Client: The target is a polyketide cyclase from Ornithinibacillus bavariensis: MQVGDAIEFVGPGVEGDQTVHIYGRLLAFEEYKLLSYTDHPGPSHHDRHAELESTVTIRLNTVGNCTLLQLVNDQWTDNNPQFEKADQFWWMILSNIKTIAETGKPLDFGYKV

The starting minibinder is: MVRRRTVDGRPRIEAVIEPSARLDEVLSRRRLLLLIFGERLPDIREGEVRIGGRVVARLERPR

Structure prediction before any mutation:
């Protein structure tokens, strides 16, 4: 795994074919410390997918005996429609992460962790 | 906590999970990737995350 590698989420699409749902490029990775990547909707989700980009950065930092998670999703291209939905899906993602950390069990948003 | 901000005229999303004793202990690469991508598209029942062409995580939801 190296900086610059393609990152892709791939699975069955609406016709049962293998579809790239989300793609980007890995910018940084240190397990348990840092993940950063560029993020695009897949070609089947938007015609202008290549122009619709943002950057996600997630950092884990030590604060005393605890760990802090910080996320930034920035560098949004102009008029990117994904921005209007981003606070909702980050809220859901981070809530699930927090629940796992505090209880050992995920929230039930309808997917298996 | 998730908030929208403007920095230098540019929009961004900022979020924080307050300090927890176990956060780094429970988040492997695989789990983090599945949480990020799976929640983005909750209707997708199966899929995989690939980095550099290699599968690094697999998602499978009960039907």
């Amino acid at each position: 795994m190296q900086v610059g590698d393609a990152i892709e989420f791939v699975g069955p699409g609406v016709e049962g074919d293998q579809t790239v749902h989300i793609y980007g490029r890995l910018l940084a990775f240190e397990e348990y410390k840092l993940l950063s990547y560029t993020d695009h909707p897949g070609p089947s989700h938007h015609d202008r997918h290549a122009e619709l980009e943002s950057t996600v950065t997630i950092r884990l930092n030590t604060v005393g005996n605890c760990t802090l998670l910080q996320l930034v999703n920035d560098q949004w291209t102009d008029n990117n429609p994904q921005f209007e939905k981003a606070d909702q899906f980050w809220w859901m993602i981070l809530s699930n992460i927090k629940t796992i950390a505090e209880t050992g069990k995920p929230l039930d948003f309808g997917y298996k962790v | 906590m998730v908030r929208r901000r403007t920095v230098d005229g540019r929009p961004r999303i900022e979020a924080v999970i307050e300090p927890s004793a176990r956060l780094d202990e429970v988040l492997s690469r695989r789990r983090l990737l599945l949480l990020i991508f799976g929640e983005r598209l909750p209707d997708i029942r199966e899929g995989e995350v690939r980095i550099g062409g290699r599968v690094v995580a697999r998602l499978e939801r009960p039907r």

Consultant: All structures here are computed, and every effect comes from comparing predicted interfaces rather than from measurement.

Client: What happens with tyrosine in place of the binder's Leu35 and valine in place of Ile36?

Consultant: Predicted binding is essentially unchanged, so the starting design remains the reference. In the binder's second helix, Tyr35 keeps the target's Ile97 and Ile100 and trades Asn96 for Leu107 and Phe109. The shorter Val36 holds the target's Trp90 but loses Ile58. Gains and losses may cancel.

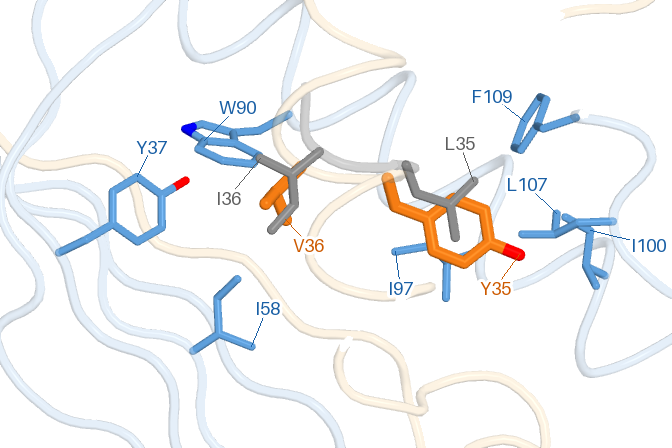
Tyrosine in place of Leu35 and valine in place of Ile36, with old side chains gray, new ones orange and target residues, including Trp90, Ile97 and Phe109, blue. In every panel, a dashed line is a polar contact in that particular model; the text counts only contacts that most of the models share.

Client: How about phenylalanine in place of Ile13, alanine in place of Val26, isoleucine in place of Phe37 and tyrosine in place of Glu46?

Consultant: This design reduces predicted binding. Phe13 keeps most of the old contacts, but Ala26 loses the target's Ala101, and Tyr46 only grazes its Pro12. Where Phe37 lay against the target's Ile7, Phe9, Ile22 and Tyr37, isoleucine reaches only Ile22. That lost hydrophobic packing is a plausible cause, though no substitution is isolated.

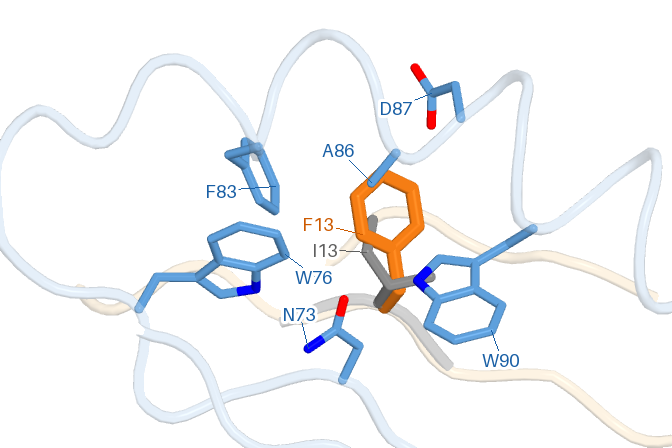
Phenylalanine in place of Ile13, with the target's Trp76, Phe83 and Trp90.

Client: And alanine in place of Ser28, with lysine in place of Leu33?

Consultant: Predicted binding is reduced. Ala28 settles against the target's Tyr32, but the binder's Arg29 loses the target's Met1 and Phe29. Lys33, like the leucine, only brushes the target's Leu35, so a charge may be unwelcome beside that nonpolar surface.

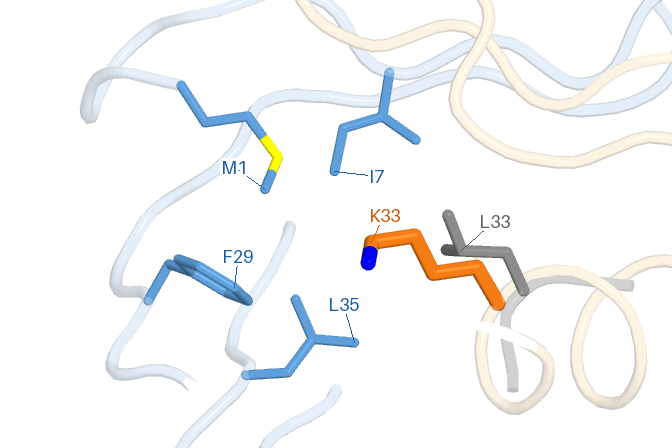
Lysine in place of Leu33, with the target's Met1, Ile7 and Leu35.

Client: What about alanine in place of Glu14 and arginine in place of Glu60?

Consultant: They leave predicted binding about the same. Position 14, in the binder's first strand, only skims the target's Leu71 with either side chain, and position 60 has no stable contact before or after.

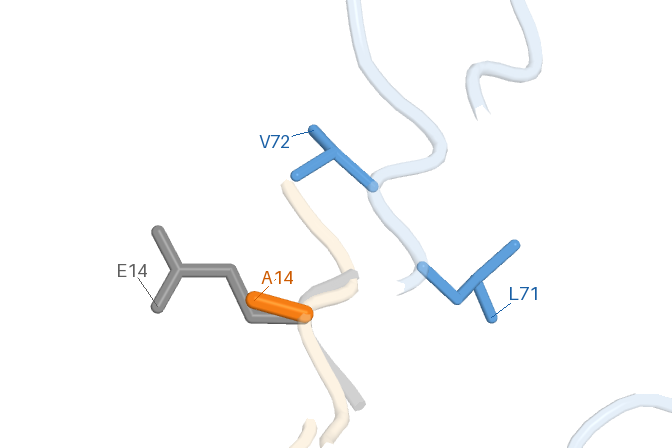
Alanine in place of Glu14, with the target's Leu71 and Val72.

Client: What comes of tryptophan in place of Gly9 and asparagine in place of Glu48?

Consultant: Predicted binding is improved, and this design becomes the reference. Trp9, in a loop that made no steady contact at that position, lightly touches the target's Phe83. Asn48 keeps the backbone hydrogen bond to the target's Val10.

The pose also shifts, and the binder's first strand slides along its partner. The binder's Ile13 now pairs with the target's Leu71 instead of Asn73 and packs against Leu94, while the binder's Glu14 hydrogen-bonds to the target's Gln70. This new alignment may matter more than either side chain's own contacts.

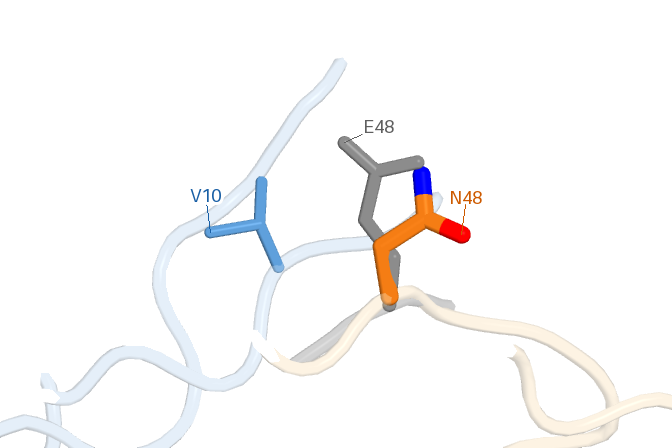
Asparagine in place of Glu48, with the target's Val10.

Client: Suppose we have asparagine in place of both Arg12 and Leu33?

Consultant: The reduction in predicted binding is large. In the reference, Arg12 lies across the target's Gln70 and Val72, and Leu33 packs against its Leu35 and Tyr37. Asparagine, short and polar, makes only glancing contact at either site. Both designs with a polar residue at 33 fare worse, which suggests a hydrophobic preference, although each carries another substitution.

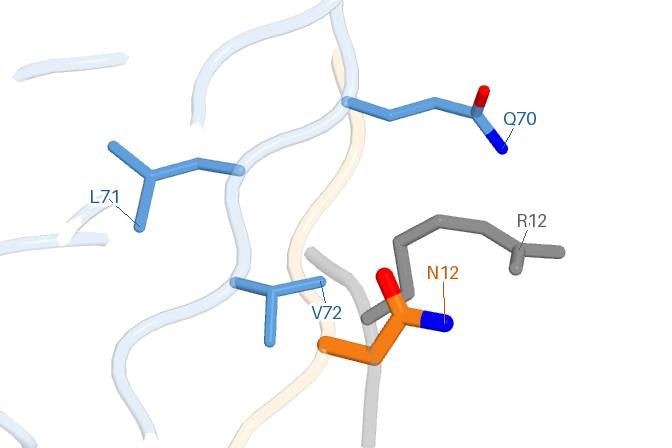
Asparagine in place of Arg12, with the target's Gln70, Leu71 and Val72.

Client: What does proline in place of Glu18 do, together with valine in place of Arg29?

Consultant: Predicted binding is about unchanged. Pro18 removes a like charge near the target's Glu102, but also loses the backbone hydrogen bond to it. Val29 gives up the salt bridge to the target's Glu31, keeps the backbone hydrogen bond there, and trades the target's Phe29 for Leu35. Each looks like an even exchange.

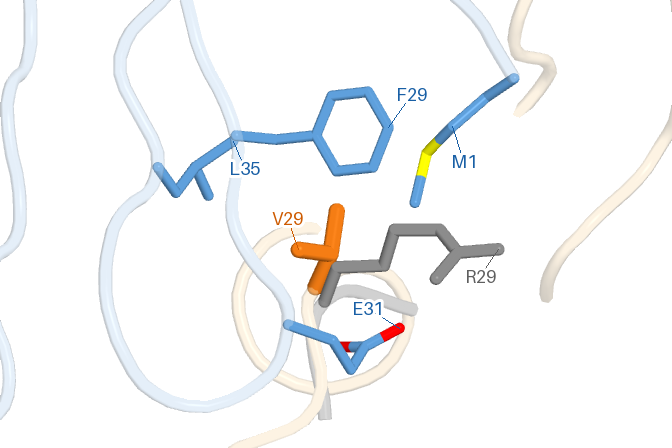
Valine in place of Arg29, with the target's Met1, Phe29, Glu31 and Leu35.

Client: And glutamine in place of Asp8, with lysine in place of Arg12?

Consultant: There is no real change in predicted binding. Position 8 stays clear of the target, and Lys12 covers the target's Gln70 and Val72 as arginine does. Set beside the asparagine design, this suggests that a long side chain suits position 12.

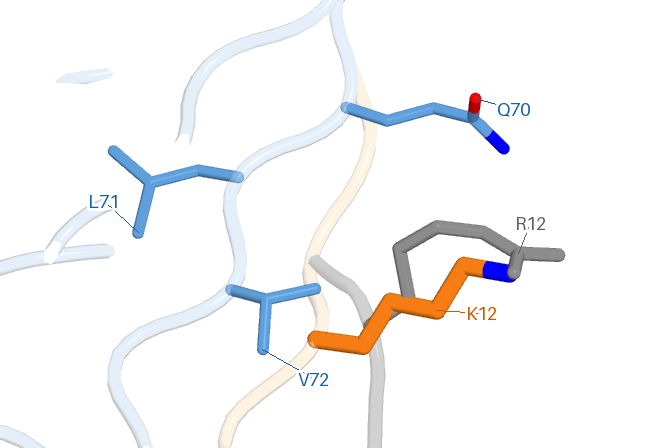
Lysine in place of Arg12, with the target's Gln70 and Val72.

Client: How does the binder fare with phenylalanine in place of Ile17 and glutamate in place of Leu27?

Consultant: Predicted binding is greatly reduced. Phe17 keeps its strand pairing and adds the target's Ile97 and Ala101, but Glu27 loses the leucine's packing against the target's Leu60 and Thr67. The binder's Ser20 and Arg22 also lose hydrogen bonds to the target's backbone around Ala101. The charge may be unsuited to that patch, or the ring may displace the binder's first helix.

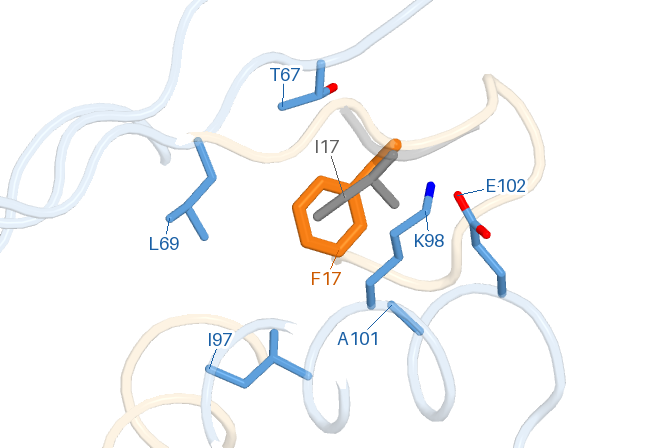
Phenylalanine in place of Ile17, with the target's Leu69, Ile97, Lys98 and Ala101.

Client: What about tyrosine in place of Ile13 and arginine in place of Ile17?

Consultant: These reduce predicted binding sharply. Tyr13 leaves the target's Trp90 and Leu94 for Gln70, and Arg17 loses Leu69 and scarcely touches Lys98. Their backbone hydrogen bonds to the target's Leu71 and Thr67 disappear too. The isoleucines, hydrophobic and well suited to strands, probably hold this pairing in place.

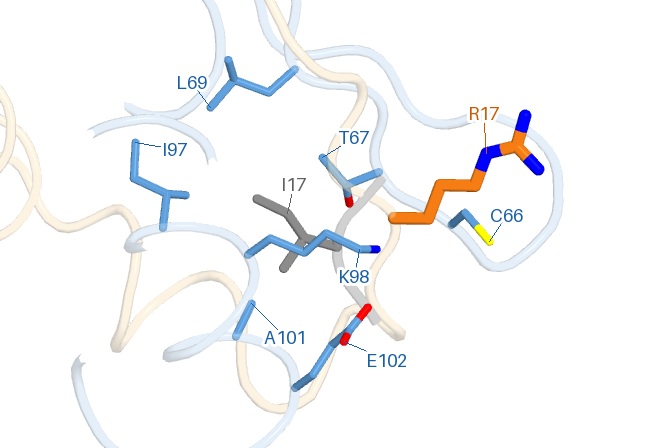
Arginine in place of Ile17, with the target's Thr67, Leu69 and Lys98.

Client: What happens with isoleucine in place of Pro11 and glutamine in place of Arg29?

Consultant: The pair improves predicted binding and is carried into the reference. Pro11 has no steady contact, and proline lacks a backbone hydrogen to donate. Ile11 pairs with the target's Asn73 and packs against its Phe83, Ala86, Asp87 and Trp90, the site that the binder's Ile13 occupies in the starting design. Gln29 loses the salt bridge to the target's Glu31 but keeps the backbone bond. Ile11 is the likelier contributor, though it is not assessed alone.

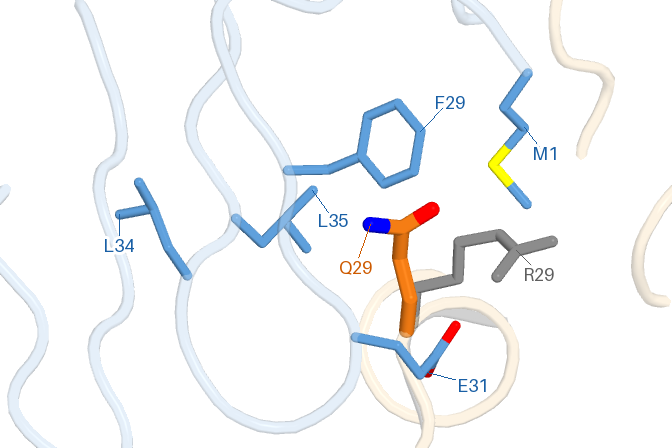
Glutamine in place of Arg29, with the target's Met1, Phe29 and Glu31.

Client: And tryptophan in place of Ile13, with isoleucine in place of Gly52?

Consultant: Here predicted binding is reduced. Trp13 retains the target's Trp90 and Trp91 but loses Leu94. Ile52 keeps the backbone bond to the target's Ala6 and adds contact with Asp5, though it may strain a loop suited to glycine. Every design with an aromatic residue at 13 fares worse, hinting that rings fit poorly, but all include other substitutions.

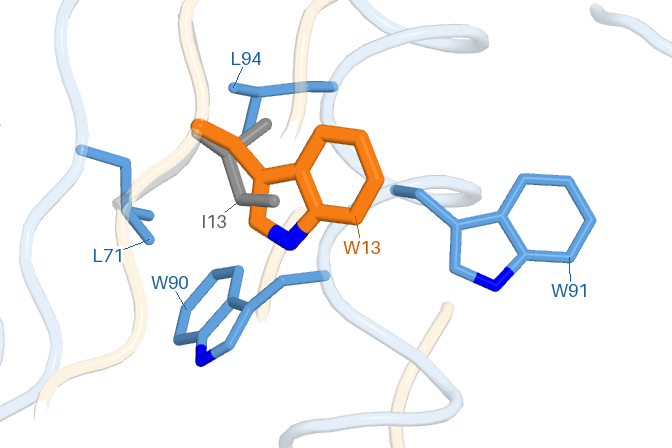
Tryptophan in place of Ile13, with the target's Trp90, Trp91 and Leu94.

Client: What follows from proline in place of Val2 and alanine in place of Leu41?

Consultant: Predicted binding stays about level. Pro2 lets go of the target's Leu94 and Ser95, while Ala41 keeps its Phe9 but loses His21 and Ile22. Those loop contacts appear dispensable.

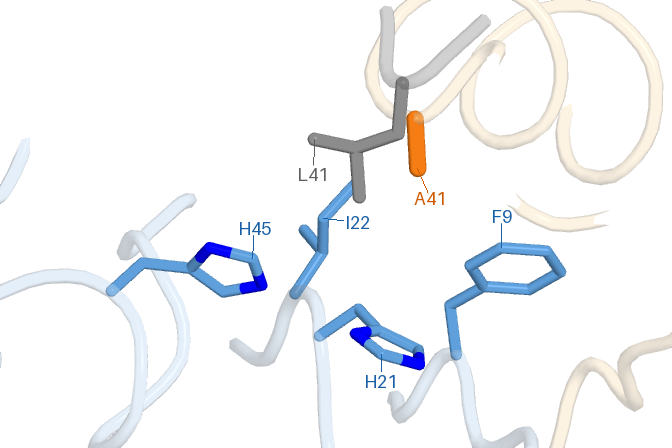
Alanine in place of Leu41, with the target's Phe9, His21 and Ile22.

Client: How about isoleucine in place of Ala15, serine in place of Pro19, tryptophan in place of Ile36 and lysine in place of Gly47?

Consultant: Predicted binding is much reduced. Ile15 adds packing against the target's Leu69 and Leu94, Ser19 swaps packing for a backbone bond to its Asn65, and Lys47 hardly touches it. Trp36 extends beyond the target's Trp90 and Ile93 to Phe9, Ile22 and Asp39. These added contacts do not explain the result. Crowding is possible, since the binder's Arg22 and Asp24 lose hydrogen bonds to the target.

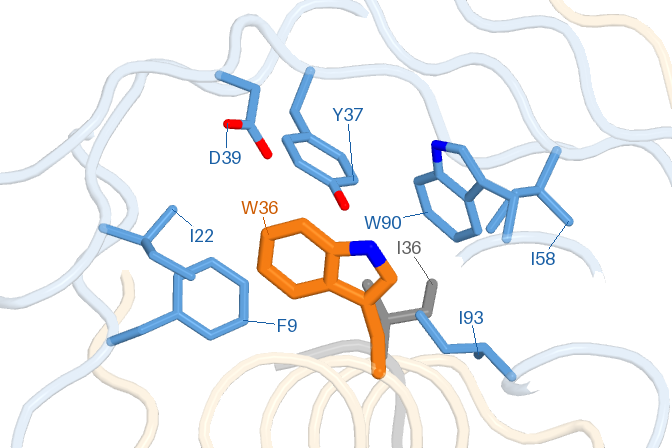
Tryptophan in place of Ile36, with the target's Phe9, Ile22, Asp39, Trp90 and Ile93.

Client: And arginine in place of Trp9, with glutamine in place of Ile44?

Consultant: The design leaves predicted binding essentially unchanged. Arg9 rests against the target's Phe83 as tryptophan does, so an aromatic ring seems unnecessary. Gln44 exchanges packing against the target's Phe9 for hydrogen bonds to His21 and the backbone of Pro12.

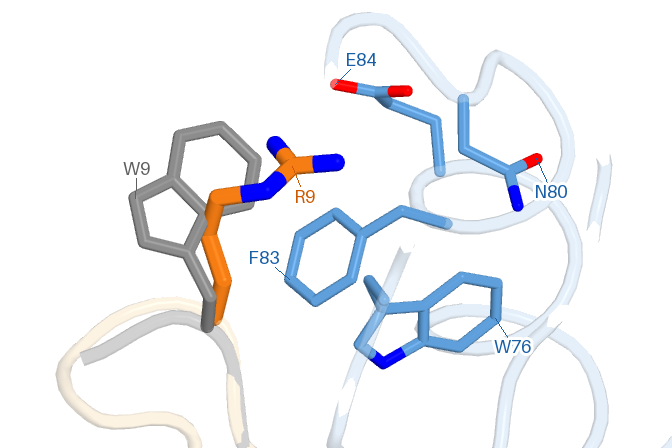
Arginine in place of Trp9, with the target's Trp76 and Phe83.

Client: What about alanine in place of both Arg30 and Gly38, valine in place of Arg45 and arginine in place of Glu60?

Consultant: Predicted binding is improved, making this the reference. None of the new side chains steadily touches the target, and Arg45 only grazes its Val113 beforehand. The binder's Arg12 regains the target's Val72 while other contacts vanish, so contacts offer little explanation. Alanine favors helices far more than glycine does and may steady the second helix. Arg60 also appears in an earlier design with unchanged predicted binding.

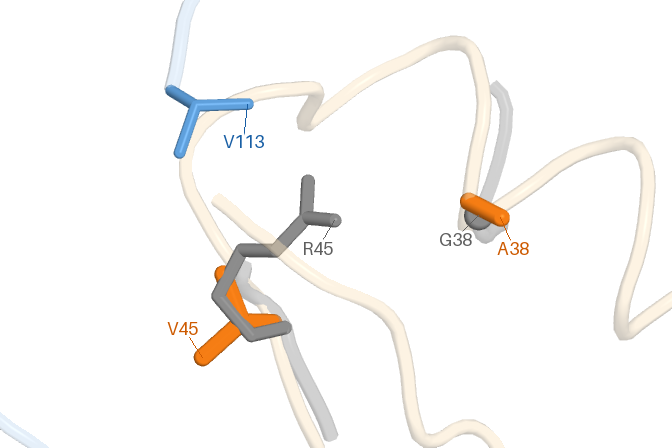
Valine in place of Arg45 and alanine in place of Gly38, with the target's Val113.

Client: Which design is best overall?

Consultant: That one, which carries Trp9, Ile11, Gln29, Ala30, Ala38, Val45, Asn48 and Arg60. Its predicted binding is greatly improved over the start, and the modelled interface is confident.

Its sequence is: MVRRRTVDWRIRIEAVIEPSARLDEVLSQARLLLLIFAERLPDIVEGNVRIGGRVVARLRRPR

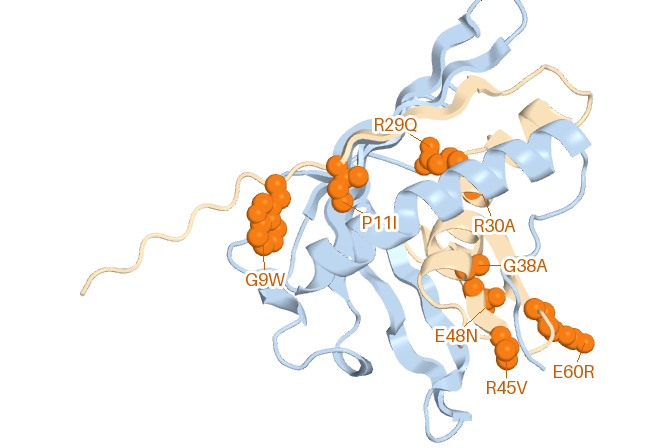
The whole final complex, with the target pale blue, the binder pale orange and side chains that differ from the start as orange spheres.

Client: So what does this target want from a binder?

Consultant: The predictions favor backbone pairing with two target strands: binder positions 11 to 17 along the target's Asn73 to Thr67, and 48 to 52 along its Val10 to Ala6. They favor isoleucine at binder positions 11, 13 and 17, facing the target's Phe83, Trp90, Leu94 and Leu69, and a long side chain at 12.

In the binder's helices, they favor leucine at 27 and 33, a modest aliphatic residue at 36, and phenylalanine at 37 against the target's Ile7, Phe9 and Ile22. Binder positions 9, 29, 41 and 44 appear more tolerant.

They disfavor aromatic rings at 13, phenylalanine or arginine at 17, tryptophan at 36, and polar or charged residues at 27 and 33. Because substitutions always come in groups, each of these preferences is an inference.